Biochemist: Which surface of the target, a bacterial cytidine deaminase, does this nanobody cover?

Structural biologist: Mostly loops, with several acidic side chains and some exposed hydrophobic ones, plus the neighbouring strands. The structures and binding effects here are all model predictions, not experimental findings.

Biochemist: The target sequence is MEVDQALVDSIIAFIARRFPGDESEGAAGMYTASGRLILSTAPDTLNDAVSLCHETGCLCEAYTLDDPVTASACVYREATDRYVILAPCGVCQERLFLYGPDVSIAVARKDDPTEWTKVKLGELQPHYWRGALE

The starting nanobody, numbered sequentially, is EVQLVESGGGLVQPGGSLRLSCAASGGTSNRKIMGWFRQAPGKEREFVAAIDWYSGVTAYADSVKGRFTISADNSKNTAYLQMNSLKPEDTAVYYCAKKRKFGRYDWGQGTLVTVSS

Structure prediction before any mutation:
Amino acid sequence: MEVDQALVDSIIAFIARRFPGDESEGAAGMYTASGRLILSTAPDTLNDAVSLCHETGCLCEAYTLDDPVTASACVYREATDRYVILAPCGVCQERLFLYGPDVSIAVARKDDPTEWTKVKLGELQPHYWRGALE
Amino acid sequence: EVQLVESGGGLVQPGGSLRLSCAASGGTSNRKIMGWFRQAPGKEREFVAAIDWYSGVTAYADSVKGRFTISADNSKNTAYLQMNSLKPEDTAVYYCAKKRKFGRYDWGQGTLVTVSS
């Protein structure tokens, strides 16, 4: 499955349920090869070295189920009723690469981060370090 | 959005004590990491202490260990910094902060602490 508006909307609904009110919080959602939707968020940590991306829980659950990730999106509520799309950070891009360069990713539109376009994971890393080893 | 209001700053002699308070309002998170930072004139803002409100786990800068104690009172939605054995080098504006993701913080307005004879 590829990223779609239903995935993004599911993440938004999850943030609203898990974090009632208007605090700035985020979550991730992933589709798997069998058609599952996995949602996760992550805690703030006292020690930044052990911080977790919103995607971490999804990645671990997909692996536990032996059900590869095919699509991923991350959403951040930056203000009341304002939800922005976050591309995966470098750490999460590396972890997502477990499922290959064809994973469908939602990225923010340059002119409006509340809107999104889809790319393949490999497009976020045009000079990926393993390229020299292939 | 969390609003943070500091109080308790003032003038104190070396060796004295002060207790700073940070009243938090807004927000519904069931977990907060709160802290105190300080900024002396001409210096960068520096970390002082932090507390995980849920677990009670704390962290301190080496320069204040054994002298300062951070605590929280969930019933008052308030974090405290007890500062004992104050030294002139503790003179600074003290800021309450709530940690956010991505290396960001919500900041209070600051309260001035002056340690001088």

What do the nanobody mutations G27I, T58V and F102I do to affinity?

Structural biologist: They are predicted to lower it, and no reliable complex emerges. Binder F102 in CDR3 lies against target Y76 and L86, while the other two sites only graze the target. Losing the ring may be the cost, though it isn't tested alone.

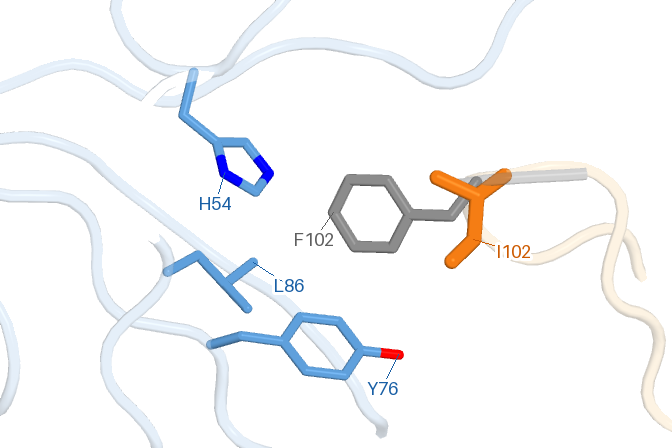
F102I near target H54, Y76 and L86, with the old side chain gray, the new one orange and target residues blue. In every panel, a dashed line is a polar contact in that particular model; the text goes by what most predictions agree on, which may be fewer bonds.

Biochemist: Do G27W, A59I and R100K hurt binding?

Structural biologist: No, they are predicted to help, making this variant the incumbent, the design that later mutations build on. In CDR1, W27 rests against target E23, which glycine only brushed, and binder G26 gains backbone hydrogen bonds to target D22 and E23. K100 gives up arginine's hydrogen bonds to target S24 and Y76, and I59 has no lasting contact. The gain plausibly comes from CDR1.

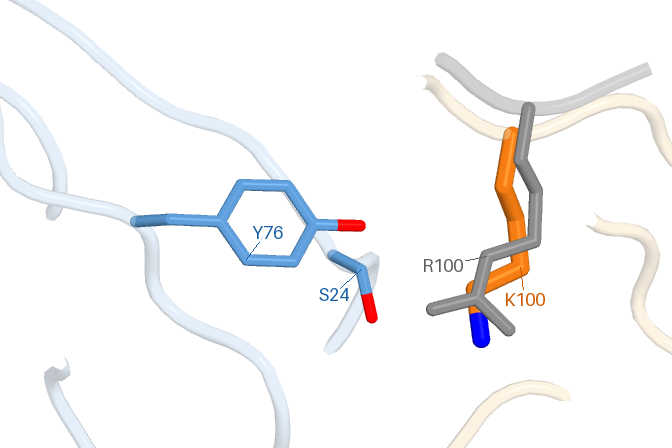
R100K beside target S24 and Y76.

Biochemist: Is the I33A, K99E, K100R variant an improvement or a regression?

Structural biologist: A large predicted regression, with no dependable pose. Binder I33 covers target D44, T45 and L46, while K99 bonds to the backbone there and forms a salt bridge with target D48. Alanine offers less surface, and glutamate would probably repel D48.

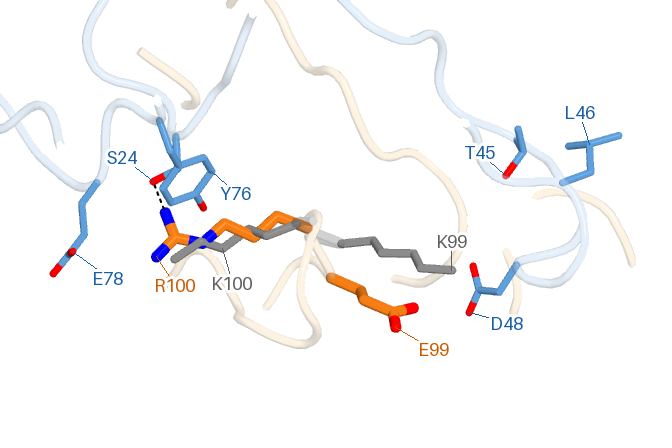
K99E and K100R with target S24, T45, L46, D48 and Y76.

Biochemist: What do I33R, V57T and K99R do to affinity?

Structural biologist: Predicted affinity falls sharply, and the placement becomes uncertain. Binder I33 and V57 both lean on target L46, which polar replacements may suit poorly. R99 keeps the charge but may not fit as lysine does.

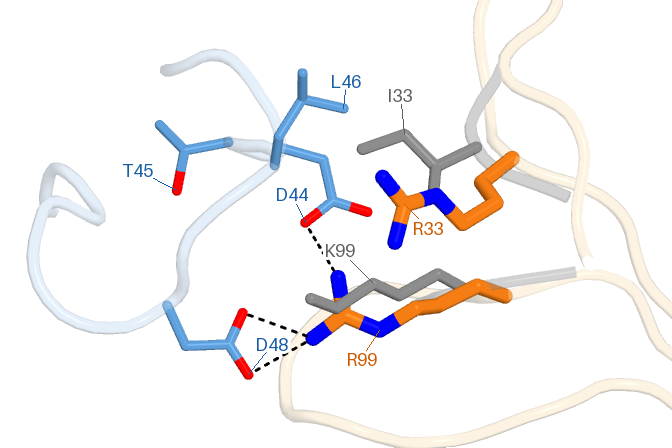
K99R and I33R with target D44, T45, L46 and D48.

Biochemist: Do K99S and R104V hurt binding?

Structural biologist: Yes, badly, in the prediction, and no clear pose remains. Binder R104 only skims target Y76, so the likelier cause is S99, too short and uncharged to replace the salt bridge to target D48.

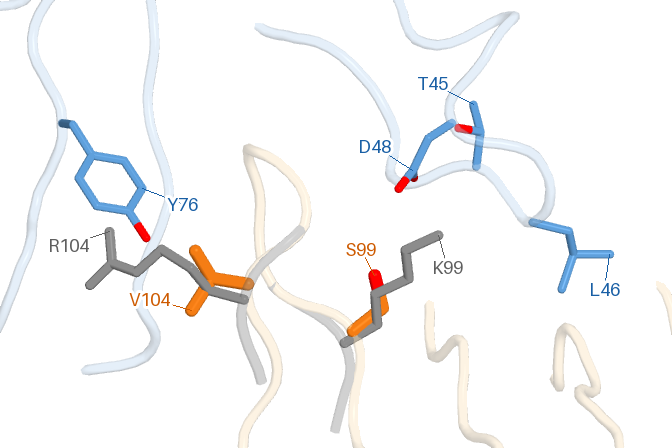
K99S and R104V with target T45, L46, D48 and Y76.

Biochemist: How does T28V with K99I compare with the incumbent?

Structural biologist: It is a predicted regression, without a trustworthy complex. Binder T28 sits against target P20 and G21, its backbone bonded to target E23. Valine keeps its shape without the hydroxyl, while I99 removes the charge facing target D48. Either could matter.

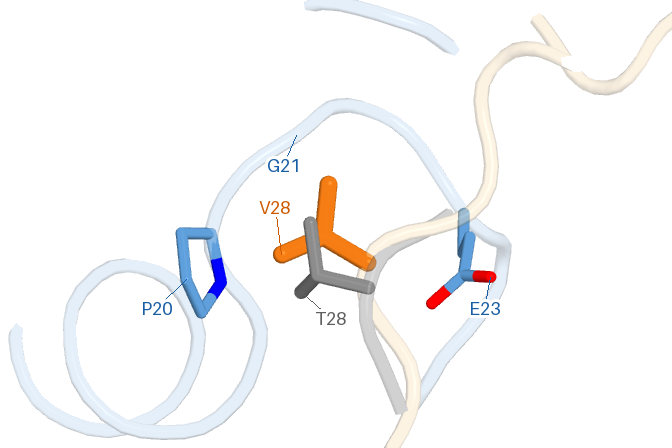
T28V beside target P20, G21 and E23.

Biochemist: What happens to affinity with W27G, D52Y and Y105V?

Structural biologist: It drops steeply in the model, which cannot settle on a pose. Glycine removes the ring that meets target E23, and tyrosine may crowd target L46, which binder D52 touches. Binder Y105 has no regular contact to lose.

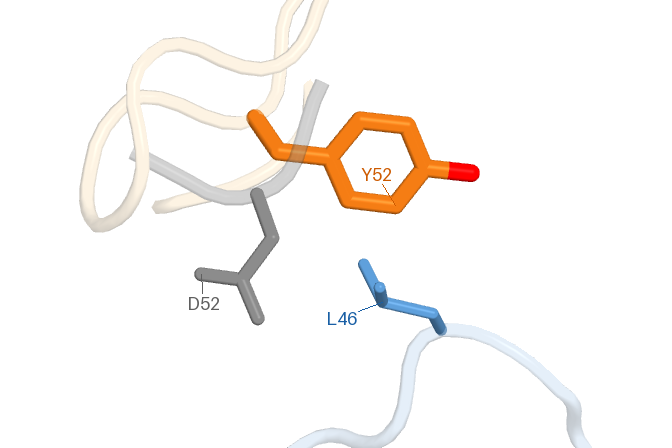
D52Y next to target L46.

Biochemist: Do G26N and K100D hurt?

Structural biologist: Yes, the predicted loss is large, and the docking is unresolved. Binder G26 bonds through its backbone to target D22 and E23, perhaps helped by glycine's flexibility. D100 would put a negative charge near target D44.

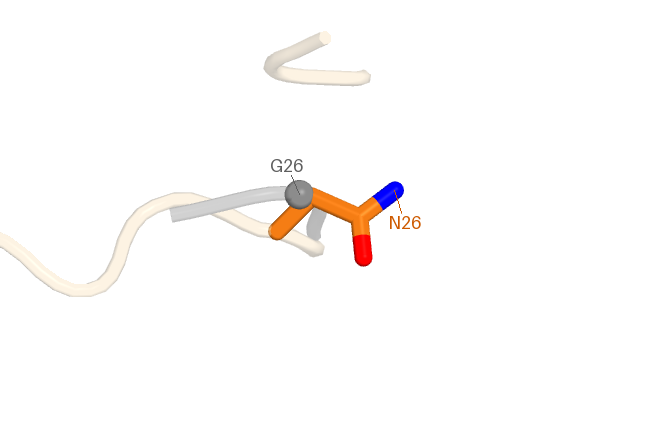
G26N, with no target residue close enough to draw.

Biochemist: Is T28Y, S29Y, F102L a step forward or back?

Structural biologist: A long step back by prediction, with no credible pose. Tyrosines may be too bulky where CDR1 meets the target's P20 to E23 loop, and leucine lacks the flat ring that lies on target Y76 and L86.

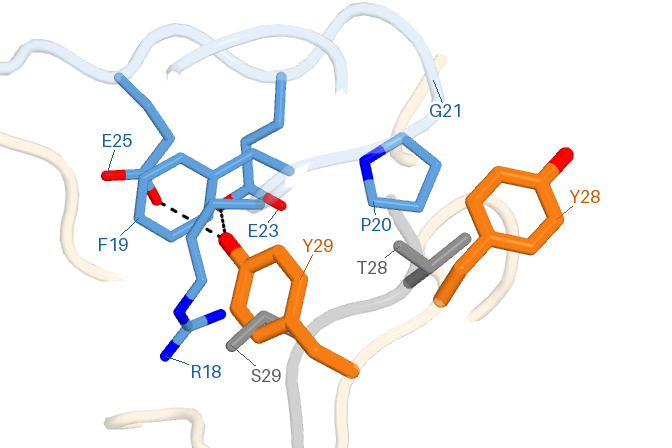
T28Y and S29Y along target R18, F19, P20, G21 and E23.

Biochemist: What do D52L, V57W and K101V do to affinity?

Structural biologist: They cut predicted affinity heavily and leave the pose undetermined. Binder K101 bonds to the backbone of target A42 and P43, pairs with D44 and touches Y76. Valine cannot make those polar links, and the larger CDR2 side chains may crowd target L46.

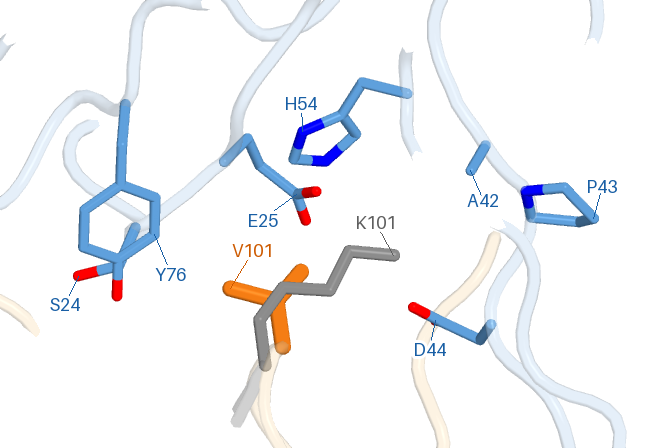
K101V among target A42, P43, D44 and Y76.

Biochemist: Do G26L, S29N and A50Y hurt binding?

Structural biologist: Yes, they are expected to, and no convincing complex forms. Leucine may disturb binder G26's backbone bonds. Binder S29 and A50 only graze target E23 and L46 respectively, so their contacts explain little.

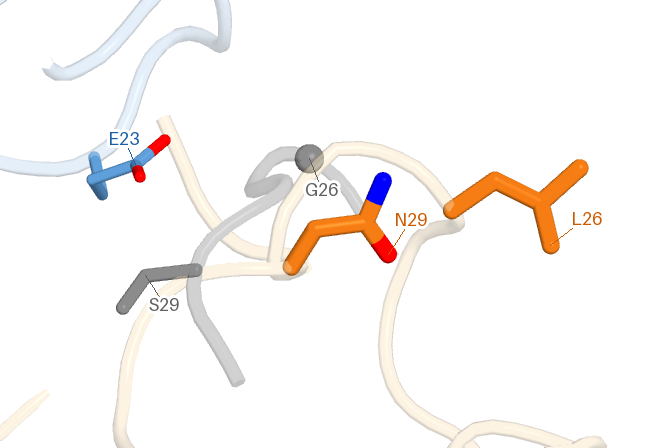
G26L and S29N near target E23, with the variant laid onto the earlier design's pose.

Biochemist: Is T28S with V57S an improvement or a regression?

Structural biologist: A predicted improvement, and the new incumbent. S28 keeps threonine's contact with target P20 and backbone bond to E23, adding hydrogen bonds to E23 and the G21 backbone. The smaller residue may fit this loop more easily. S57 and binder D52 ease off target L46, but binder I59 now meets it. Binder K101 gains a salt bridge to target E25 while losing its bond to P43.

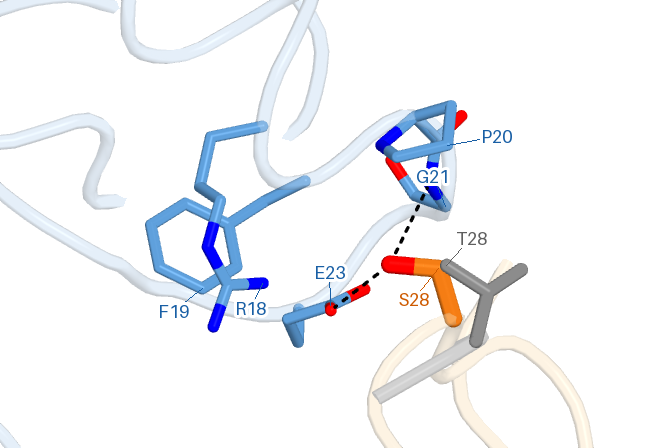
T28S beside target P20, G21 and E23.

Biochemist: What do G26N, S29R and K98V do to affinity?

Structural biologist: They lower it in the model. N26 keeps the backbone bond to target D22, but R29 loses serine's backbone bond to target E23, and V98 loses a salt bridge to target D44. Binder K101 also releases target E25. These polar losses probably outweigh the added packing.

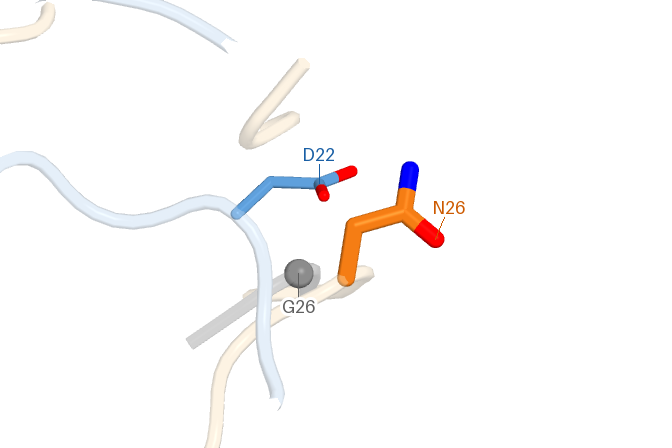
G26N beside target D22.

Biochemist: Do S28T and K100R hurt?

Structural biologist: Yes, predicted binding weakens. R100 regains hydrogen bonds to target S24 and Y76, but T28 lacks serine's bond to target G21, binder G26 lets go of target D22, and binder I59 leaves target L46. Extra hydrogen bonds at one site need not improve the whole interface.

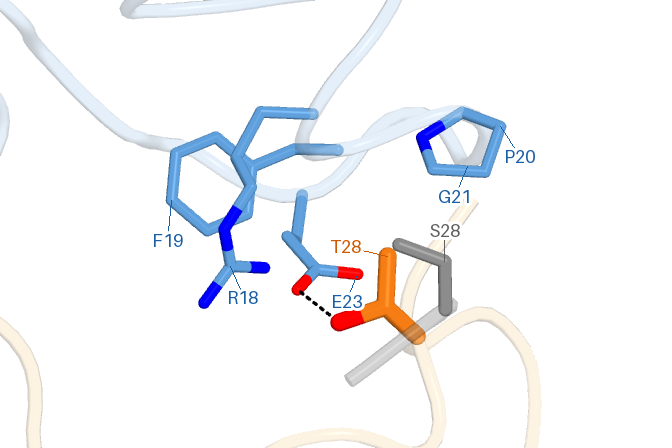
S28T beside target P20, G21 and E23.

Biochemist: Is N30S, W53T, Y54G better or worse than the incumbent?

Structural biologist: Better by prediction, so it takes over. None of these positions holds a target contact before or after, so the effect seems indirect, perhaps letting CDR1 resettle. Binder S28 shifts from target P20 to F19, binder S29 bonds to target R18, and binder R31 to the target's D44 backbone, while binder G26 releases target D22.

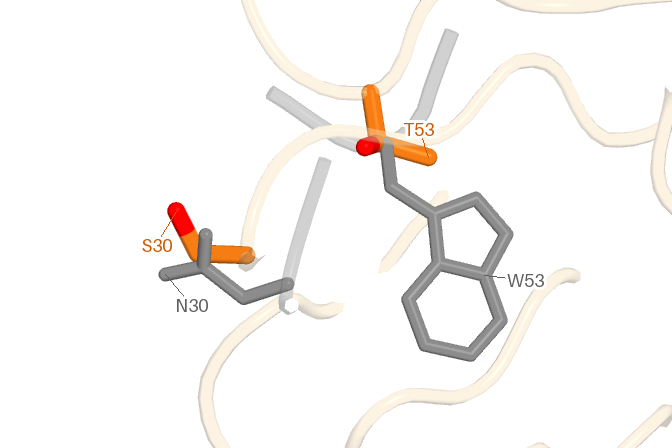
N30S and W53T, with no target residue close enough to draw.

Biochemist: What do S28M, R31H and K101R do to affinity?

Structural biologist: They reduce it greatly in the model. M28 touches target E23 but loses serine's hydrogen bonds to it, and H31 loses the bond to target D44. Binder S29 leaves target R18, and binder K98 swaps target D44 for E25. R101 keeps its salt bridge and adds contacts with target P43, L52 and H54, apparently too little compensation.

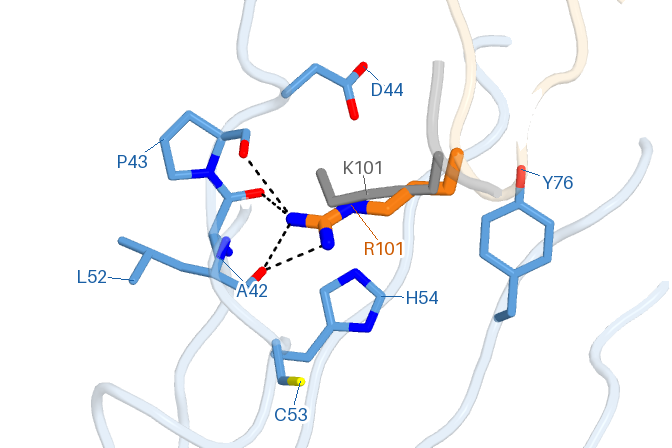
K101R among target A42, P43, D44, L52 and H54.

Biochemist: Do S29V, I33L and F102L hurt binding?

Structural biologist: Yes, the predicted damage is severe, with no reliable pose. V29 lacks a hydroxyl to offer target R18. The leucines stay hydrophobic but change the shapes facing target L46 and Y76, so hydrophobicity alone may not suffice.

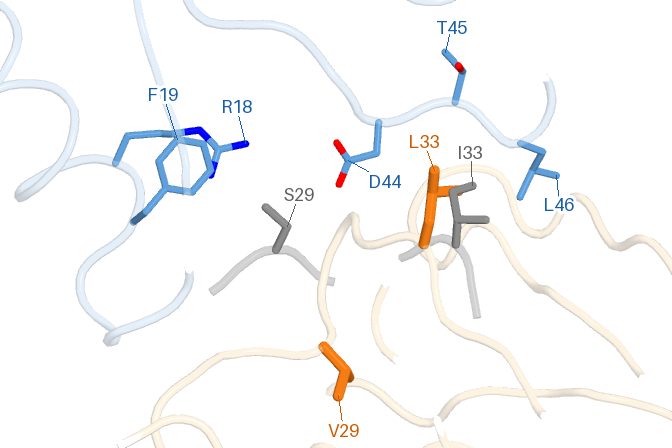
I33L and S29V with target R18, F19, D44, T45 and L46.

Biochemist: Which design is best overall?

Structural biologist: The one carrying G27W, T28S, N30S, W53T, Y54G, V57S, A59I and R100K. It is predicted to bind far better than the start, with a confidently modelled interface.

Its sequence is EVQLVESGGGLVQPGGSLRLSCAASGWSSSRKIMGWFRQAPGKEREFVAAIDTGSGSTIYADSVKGRFTISADNSKNTAYLQMNSLKPEDTAVYYCAKKKKFGRYDWGQGTLVTVSS

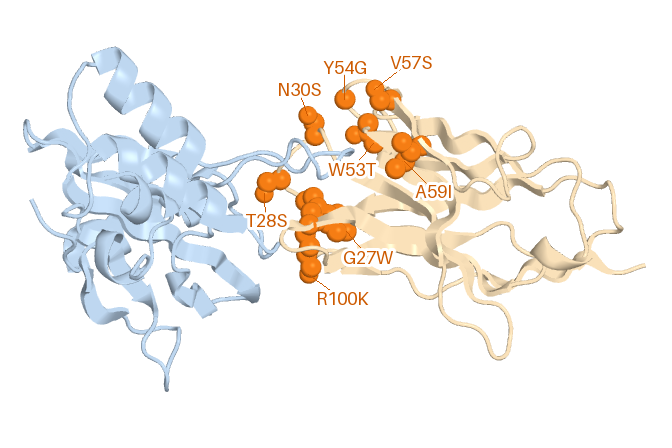
The final complex, with the target pale blue, the binder pale orange and side chains that differ from the start as orange spheres.

Biochemist: So what does this target want from a binder?

Structural biologist: Mutations always come in groups here, so individual roles are inferred. The predictions favor lysines in CDR3 facing the acidic loop: binder K98 and K101 for target D44, and K99 for target D48. They favor binder I33 and I59 against target L46, and an aromatic F102 on target Y76 and L86.

In CDR1, they favor W27 against target E23, small hydroxyl-bearing residues at 28 and 29 for target E23 and R18, and R31 for the target's D44 backbone. Smaller residues at binder 30, 53 and 54 seem to help indirectly.

They disfavor acidic residues at binder 99 or 100, bulk at 28 or 29, and replacing binder G26, I33, K99, K101 or F102. Every variant that changes one of those is predicted to bind less well, even when the replacement is chemically similar.